Designing a minibinder against aspartate ammonia-lyase

Target sequence (aspartate ammonia-lyase, possibly one domain of it): MATKGQLTGMAGVYLAAAELSLRGYIVAPTSRNAQGVDLLVSNSEGTSAIPIQVKTNSTTFSFWLLSEKCKRLESDDLFYILINPRKTEREYFIVPNREIVGKIREEKSKSSRSDQSEPSVWYSFLLEDAKPYQDKWQILDELLLHPERRKE

Starting binder, 80 residues: QDTVEELIDYMEENGIDVSLESLVELADDEEGLSIDEDEIEDFNIMYDKLNNSVVLSLRLKEFKDDFDSDDAITATIPIQ

The site centres on target strands carrying F61, F63 and W122, beside a serine-rich loop around K110. The binder meets this surface with its first two strands, while an acidic binder loop reaches target Q6, R32, K55 and K69. All the structures and binding outcomes here come from computation, and none has been measured. Each design is made from, and compared with, the best one so far, called the incumbent.

1. E41G/M46A/K64N is predicted to impair binding sharply. In the binder's first strand, M46 lies against target F63 and S124, whereas alanine reaches only F63. Binder G41 gains a backbone hydrogen bond with target S112, and loop position 64 has no lasting contact either way. Lost hydrophobic coverage and a more flexible strand are both plausible costs. The starting binder remains the incumbent.

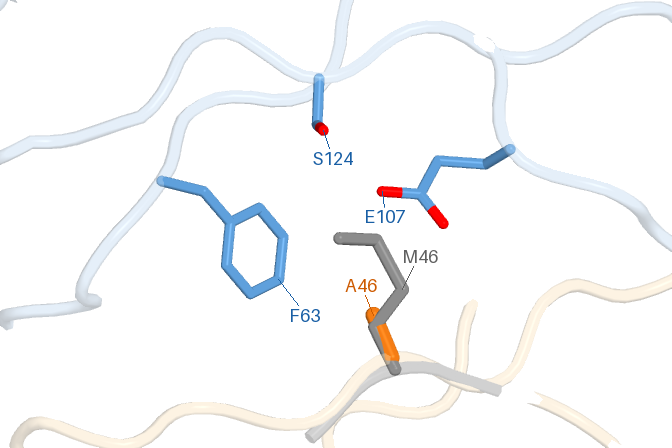
Binder M46A beside target F63, E107 and S124, with the old side chain gray, the new one orange and target residues blue. Throughout, dashed lines are the polar contacts of just the one model drawn; the text counts only contacts that most of the models share.

2. D42Q/M46Y/R59M is also predicted to impair binding greatly. Binder D42 hydrogen-bonds to target S109 and S120 and rests on W122, but glutamine engages only S120. In the second strand, binder M59 stays against target W122 but cannot make arginine's hydrogen bond to the V121 backbone. Binder Y46 spreads over target F63, L65, E107 and W122, so wider coverage does not rescue this combination.

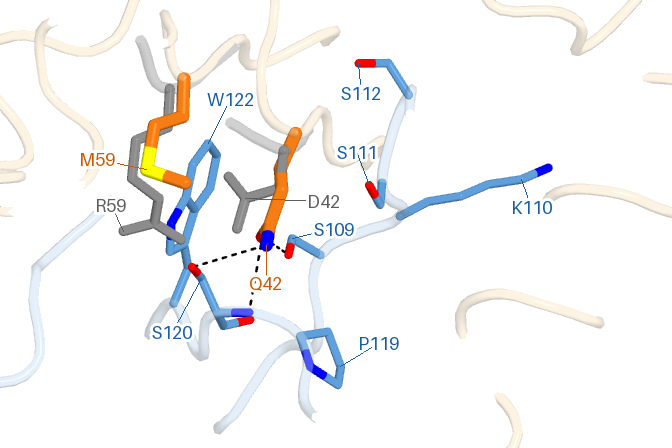
Binder D42Q and R59M near target S109, S120 and W122.

3. With E31R/N51Q/D70A, the prediction is impaired binding. Each replacement removes a hydrogen bond to the target backbone: binder E31 to K4, N51 to T60, and D70 to Q6. Binder A70 now sits against target G5 and has no charge for the former salt bridge with R32. These peripheral polar contacts probably help hold the binder in place.

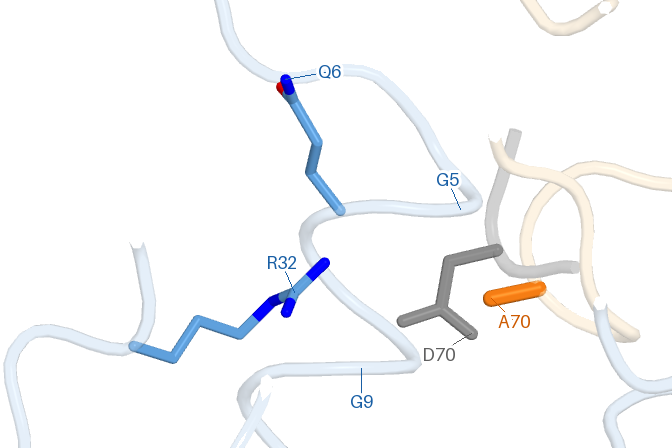
Binder D70A with target G5, Q6, G9 and R32.

4. L33A/F63P/F67N, all in binder loops, is predicted to impair binding. Position 33 loses target M1, and position 63 loses a glancing contact with target Q6. Binder F67 lies against target W122, while asparagine sits by R32 instead. The neighbouring salt bridges from binder D66 and D68 to target K69 and K55 also disappear, suggesting that the acidic loop has been disturbed.

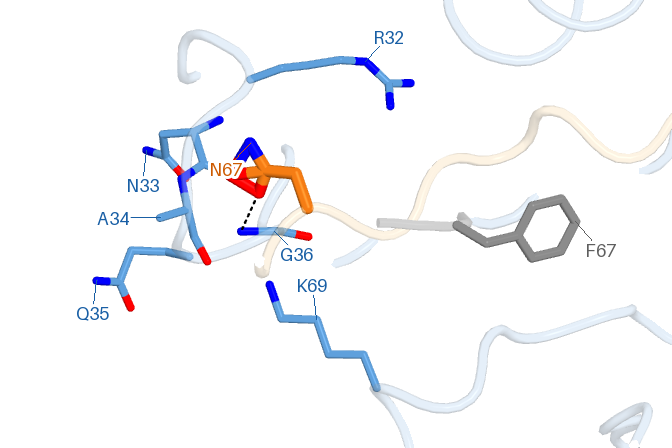
Binder F67N near target R32 and K69, with the old binder overlaid on the new pose.

5. F43W/N44L is predicted to improve binding. In the first strand, binder W43 keeps the backbone hydrogen bond with target K110 and extends its contact along the loop to S112. Binder L44 gives up asparagine's hydrogen bond to target E107 and nestles against both E107 and W122. A nonpolar side chain may suit the indole and the glutamate's carbon stem, although the two replacements cannot be credited separately. Both are carried forward in the new incumbent.

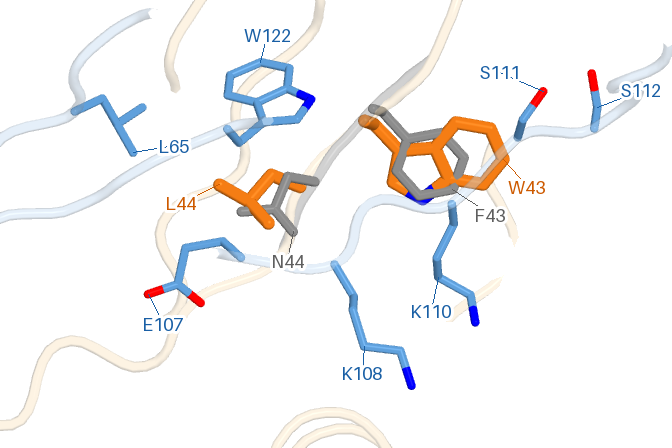
Binder F43W and N44L with target E107, K110, S112 and W122.

6. For I40V/D42S/S69Q, the prediction is improved binding. Binder S69 hydrogen-bonds to target K55 and the L65 backbone. The longer glutamine instead reaches N57 and the T56 backbone while still touching L65. Binder S42 keeps a hydrogen bond to target W122 and trades S109 for contact with P119, and binder V40 only grazes target S112. Elsewhere, binder E5 pairs with target K110, and binder L20 meets target S112. The benefit may be spread over several of these changes. All three replacements join the incumbent.

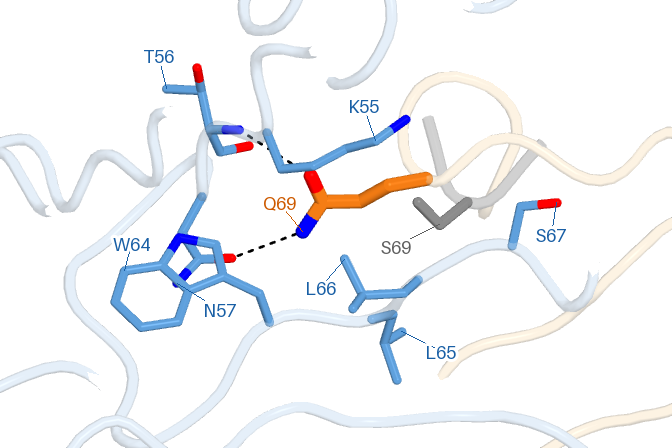
Binder S69Q among target K55, T56, N57 and L65.

7. S42T/F67Y is predicted to impair binding severely. Binder T42 retains serine's contacts and adds target S111. Binder Y67 keeps its backbone hydrogen bond to target S67 but leaves W122, and the contacts just gained by binder E5 and L20 vanish. An extra methyl and an extra hydroxyl look conservative, but one or both may fit poorly around target W122.

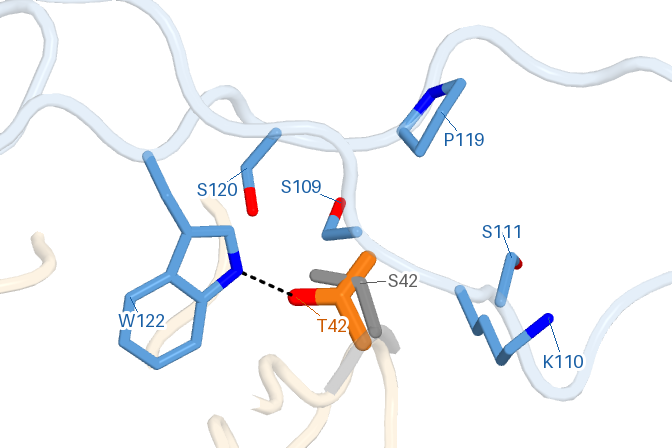
Binder S42T beside target S111, P119 and W122.

8. D2Y/L50E/T74W is predicted to impair binding. Binder E50 keeps leucine's neighbours, target F61, S62 and L127, and adds T60 and a salt bridge with R86. In the third strand, binder W74 extends from target F61 to F63 and L65, while position 2 stays off the interface. Placing a carboxylate beside hydrophobic residues may cost more in lost hydration than the salt bridge repays. Binder E5 also loses target K110.

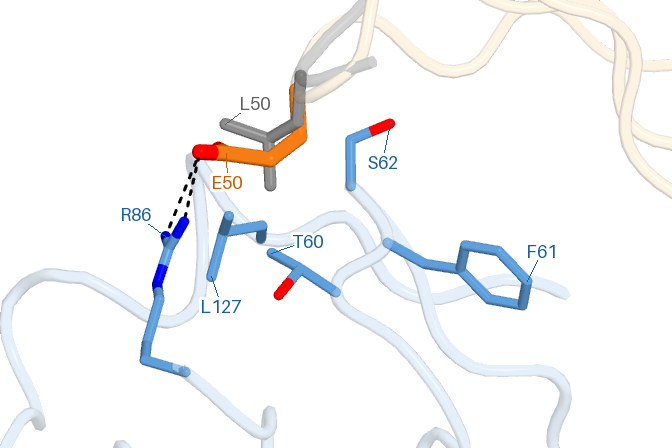
Binder L50E with target F61, R86 and L127.

9. Impaired binding is predicted for L20F/E41D/T74W. In the second helix, binder F20 adds target R113 to its S112 contact. Binder D41 keeps one hydrogen bond to target S120, loses the one to its backbone, and pairs with the S112 backbone. Binder W74 leaves target F61 for T59, F63 and L65. Binder S42, I45 and K49 each lose a contact, so the larger rings may be displacing other parts of the interface.

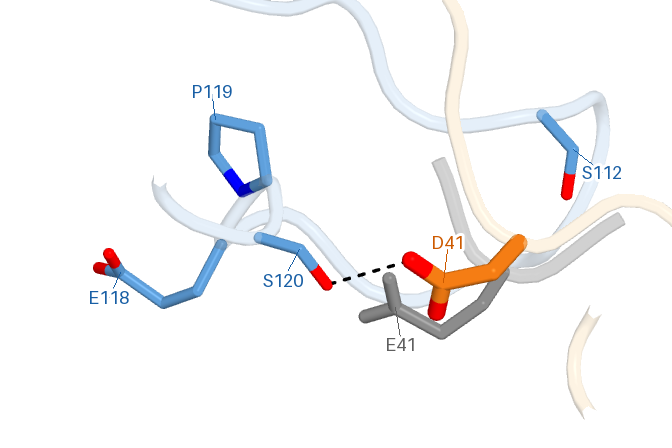
Binder E41D near target S112, P119 and S120.

10. L50I/R59G is predicted to impair binding by a wide margin. Isoleucine branches closer to the backbone than leucine, and binder I50 keeps target S62 but loses F61 and L127. In the incumbent, binder R59 forms a salt bridge with target E68 and lies along W122. Glycine loses the bridge, scarcely reaches the ring and may also weaken its own strand.

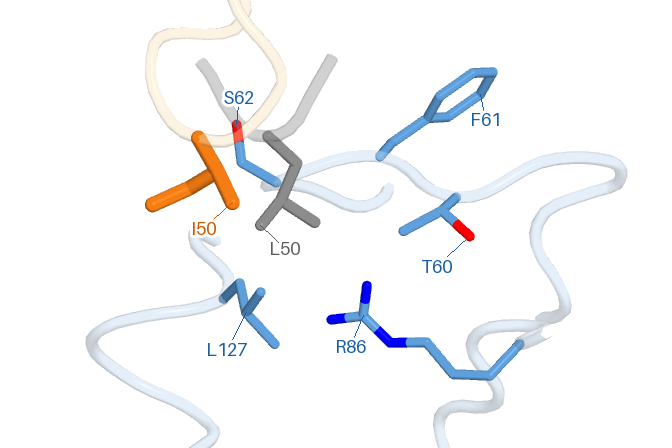
Binder L50I beside target F61, S62 and L127.

11. Combining L20F/L50E is predicted to impair binding. Binder F20 has no stable contact here. Binder E50 again pairs with target R86 and touches L127, but loses F61 and S62, and the bridge from binder R59 to target E68 goes too. Neither design containing E50 beats the incumbent, which suggests, without isolating it, that leucine suits this patch better.

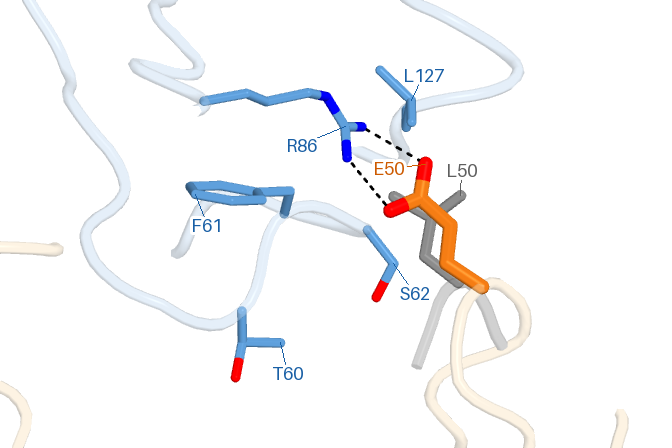
Binder L50E with target F61, S62, R86 and L127.

12. V4A/L20F is likewise predicted to impair binding. Binder position 4 has no lasting target contact before or after, and F20 touches target S112 just as leucine does. Binder I45 loses target K110, but the contacts explain little. Both replacements lie in helices and might affect the binder's own packing.

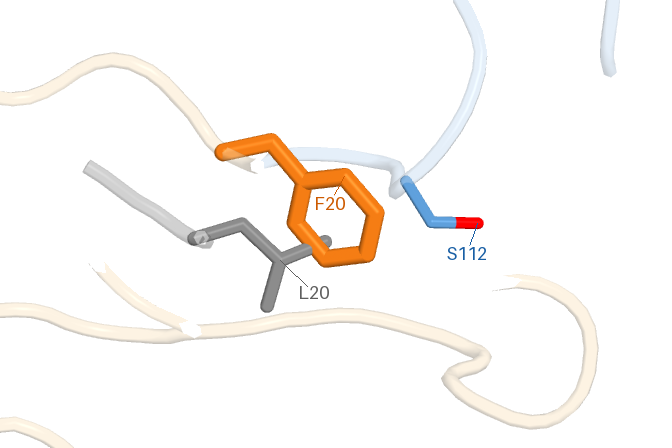
Binder L20F next to target S112.

13. For L20A/D71H, binding is predicted to be impaired. Binder A20 no longer reaches target S112, and binder H71 loses aspartate's hydrogen bond to target Q6. Either loss could matter, as could the broken salt bridge between binder E5 and target K110. Both larger and smaller residues at position 20 have now appeared in poorer designs, always alongside other replacements.

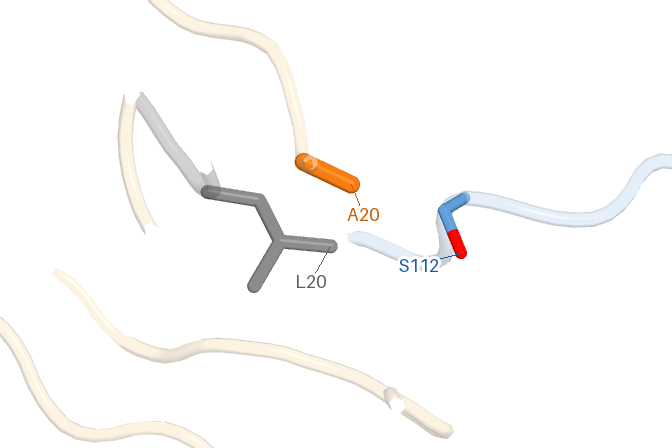
Binder L20A next to target S112.

14. E41D/W43F/L44F is predicted to impair binding heavily. The binder shifts on the target. Its F43 still touches target K110 but lacks the hydrogen bonds to the K110 and S111 backbones, and its D41 loses the bond to the S120 backbone. Binder F44 adds target F63 and L65 to leucine's contacts. The bulkier ring may gain that surface by pushing the first strand out of position.

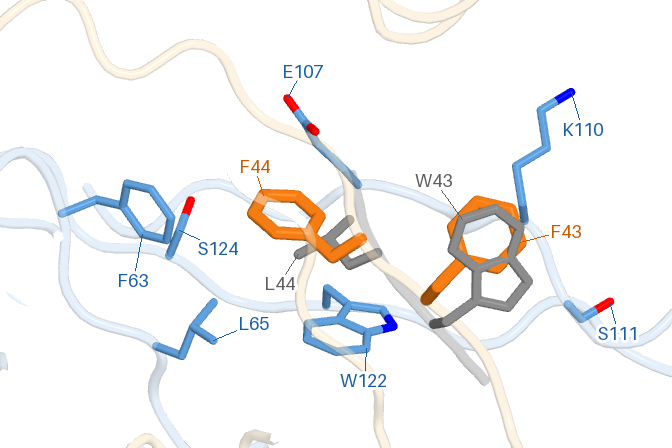
Binder L44F and W43F with target F63, L65, K110 and W122.

15. E41Y/D48N/K64H is predicted to impair binding drastically. The complex cannot be modelled reliably, so only the old contacts offer clues. Binder E41 hydrogen-bonds to target S120, and binder K64 is marginal. Binder D48 lies against target F61 and bonds to both the backbone and side chain of S62. Asparagine turns one acceptor oxygen into a donor group, which might upset that arrangement, but Y41 could equally be responsible.

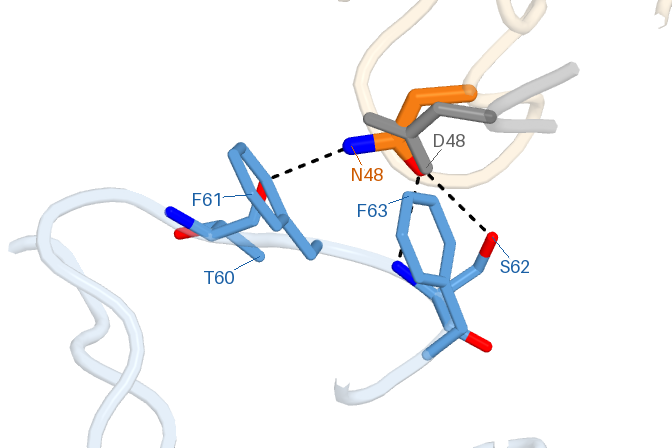
Binder D48N by target T60, F61, S62 and F63.

16. A large impairment of binding is predicted for E41P/W43F/F67R. Binder P41 pairs with the target S112 backbone but loses the S120 hydrogen bonds, and proline generally suits strands poorly. Binder F43 keeps target K110 but loses the bond to S111. Binder R67 leaves target W122 and S67 and ends up beside R32, where the like charges probably repel.

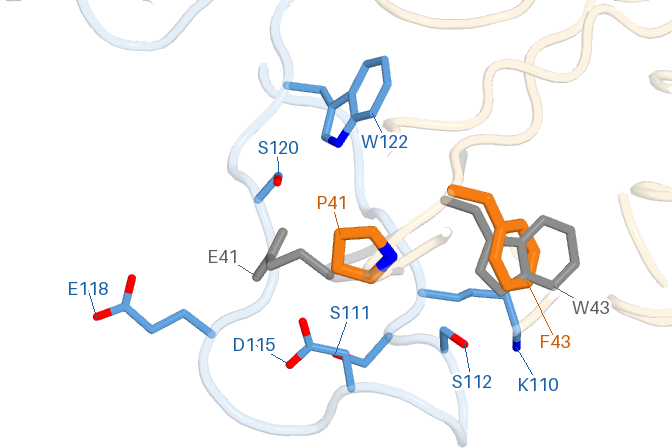
Binder W43F and E41P near target K110, S111, S112 and S120.

The best design overall is design 6, which carries I40V/D42S/F43W/N44L/S69Q. It is predicted to bind far better than the starting binder, and its interface is modelled with confidence.

Final sequence: QDTVEELIDYMEENGIDVSLESLVELADDEEGLSIDEDEVESWLIMYDKLNNSVVLSLRLKEFKDDFDQDDAITATIPIQ

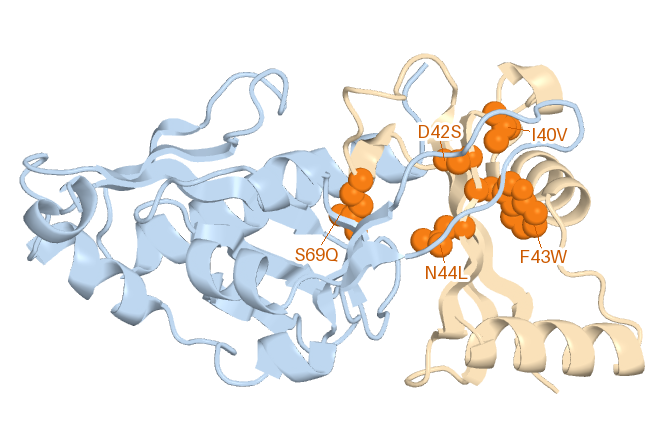
The whole final complex, with the target pale blue, the binder pale orange and side chains that differ from the start as orange spheres.

The predictions favor a binder whose first strand stays hydrogen-bonded to the target K110 backbone, with a small serine at 42, tryptophan at 43 and leucine at 44. Target W122 is surrounded by binder S42, L44, S57, R59 and F67, which supply a hydrogen bond and nonpolar contact. The patch formed by target F61, F63 and L127 appears to suit moderately sized hydrophobic residues, namely binder M46, L50 and V55.

Around that centre, the predictions favor polar side chains that reach the target backbone: binder E41 to S120, D48 to S62 and Q69 to T56. They also favor keeping the acidic loop that faces target Q6, K55 and K69. Because the replacements come in groups, these preferences for single positions are inferences.

The predictions argue against glycine or proline in the contacting strands, replacing binder R59 or F67, putting a charge at 50, and bringing a positive residue near target R32. Larger aromatics at binder 44, 46 or 74 touch more of the target yet appear only in poorer designs, so added contact alone is no reason to expect better binding.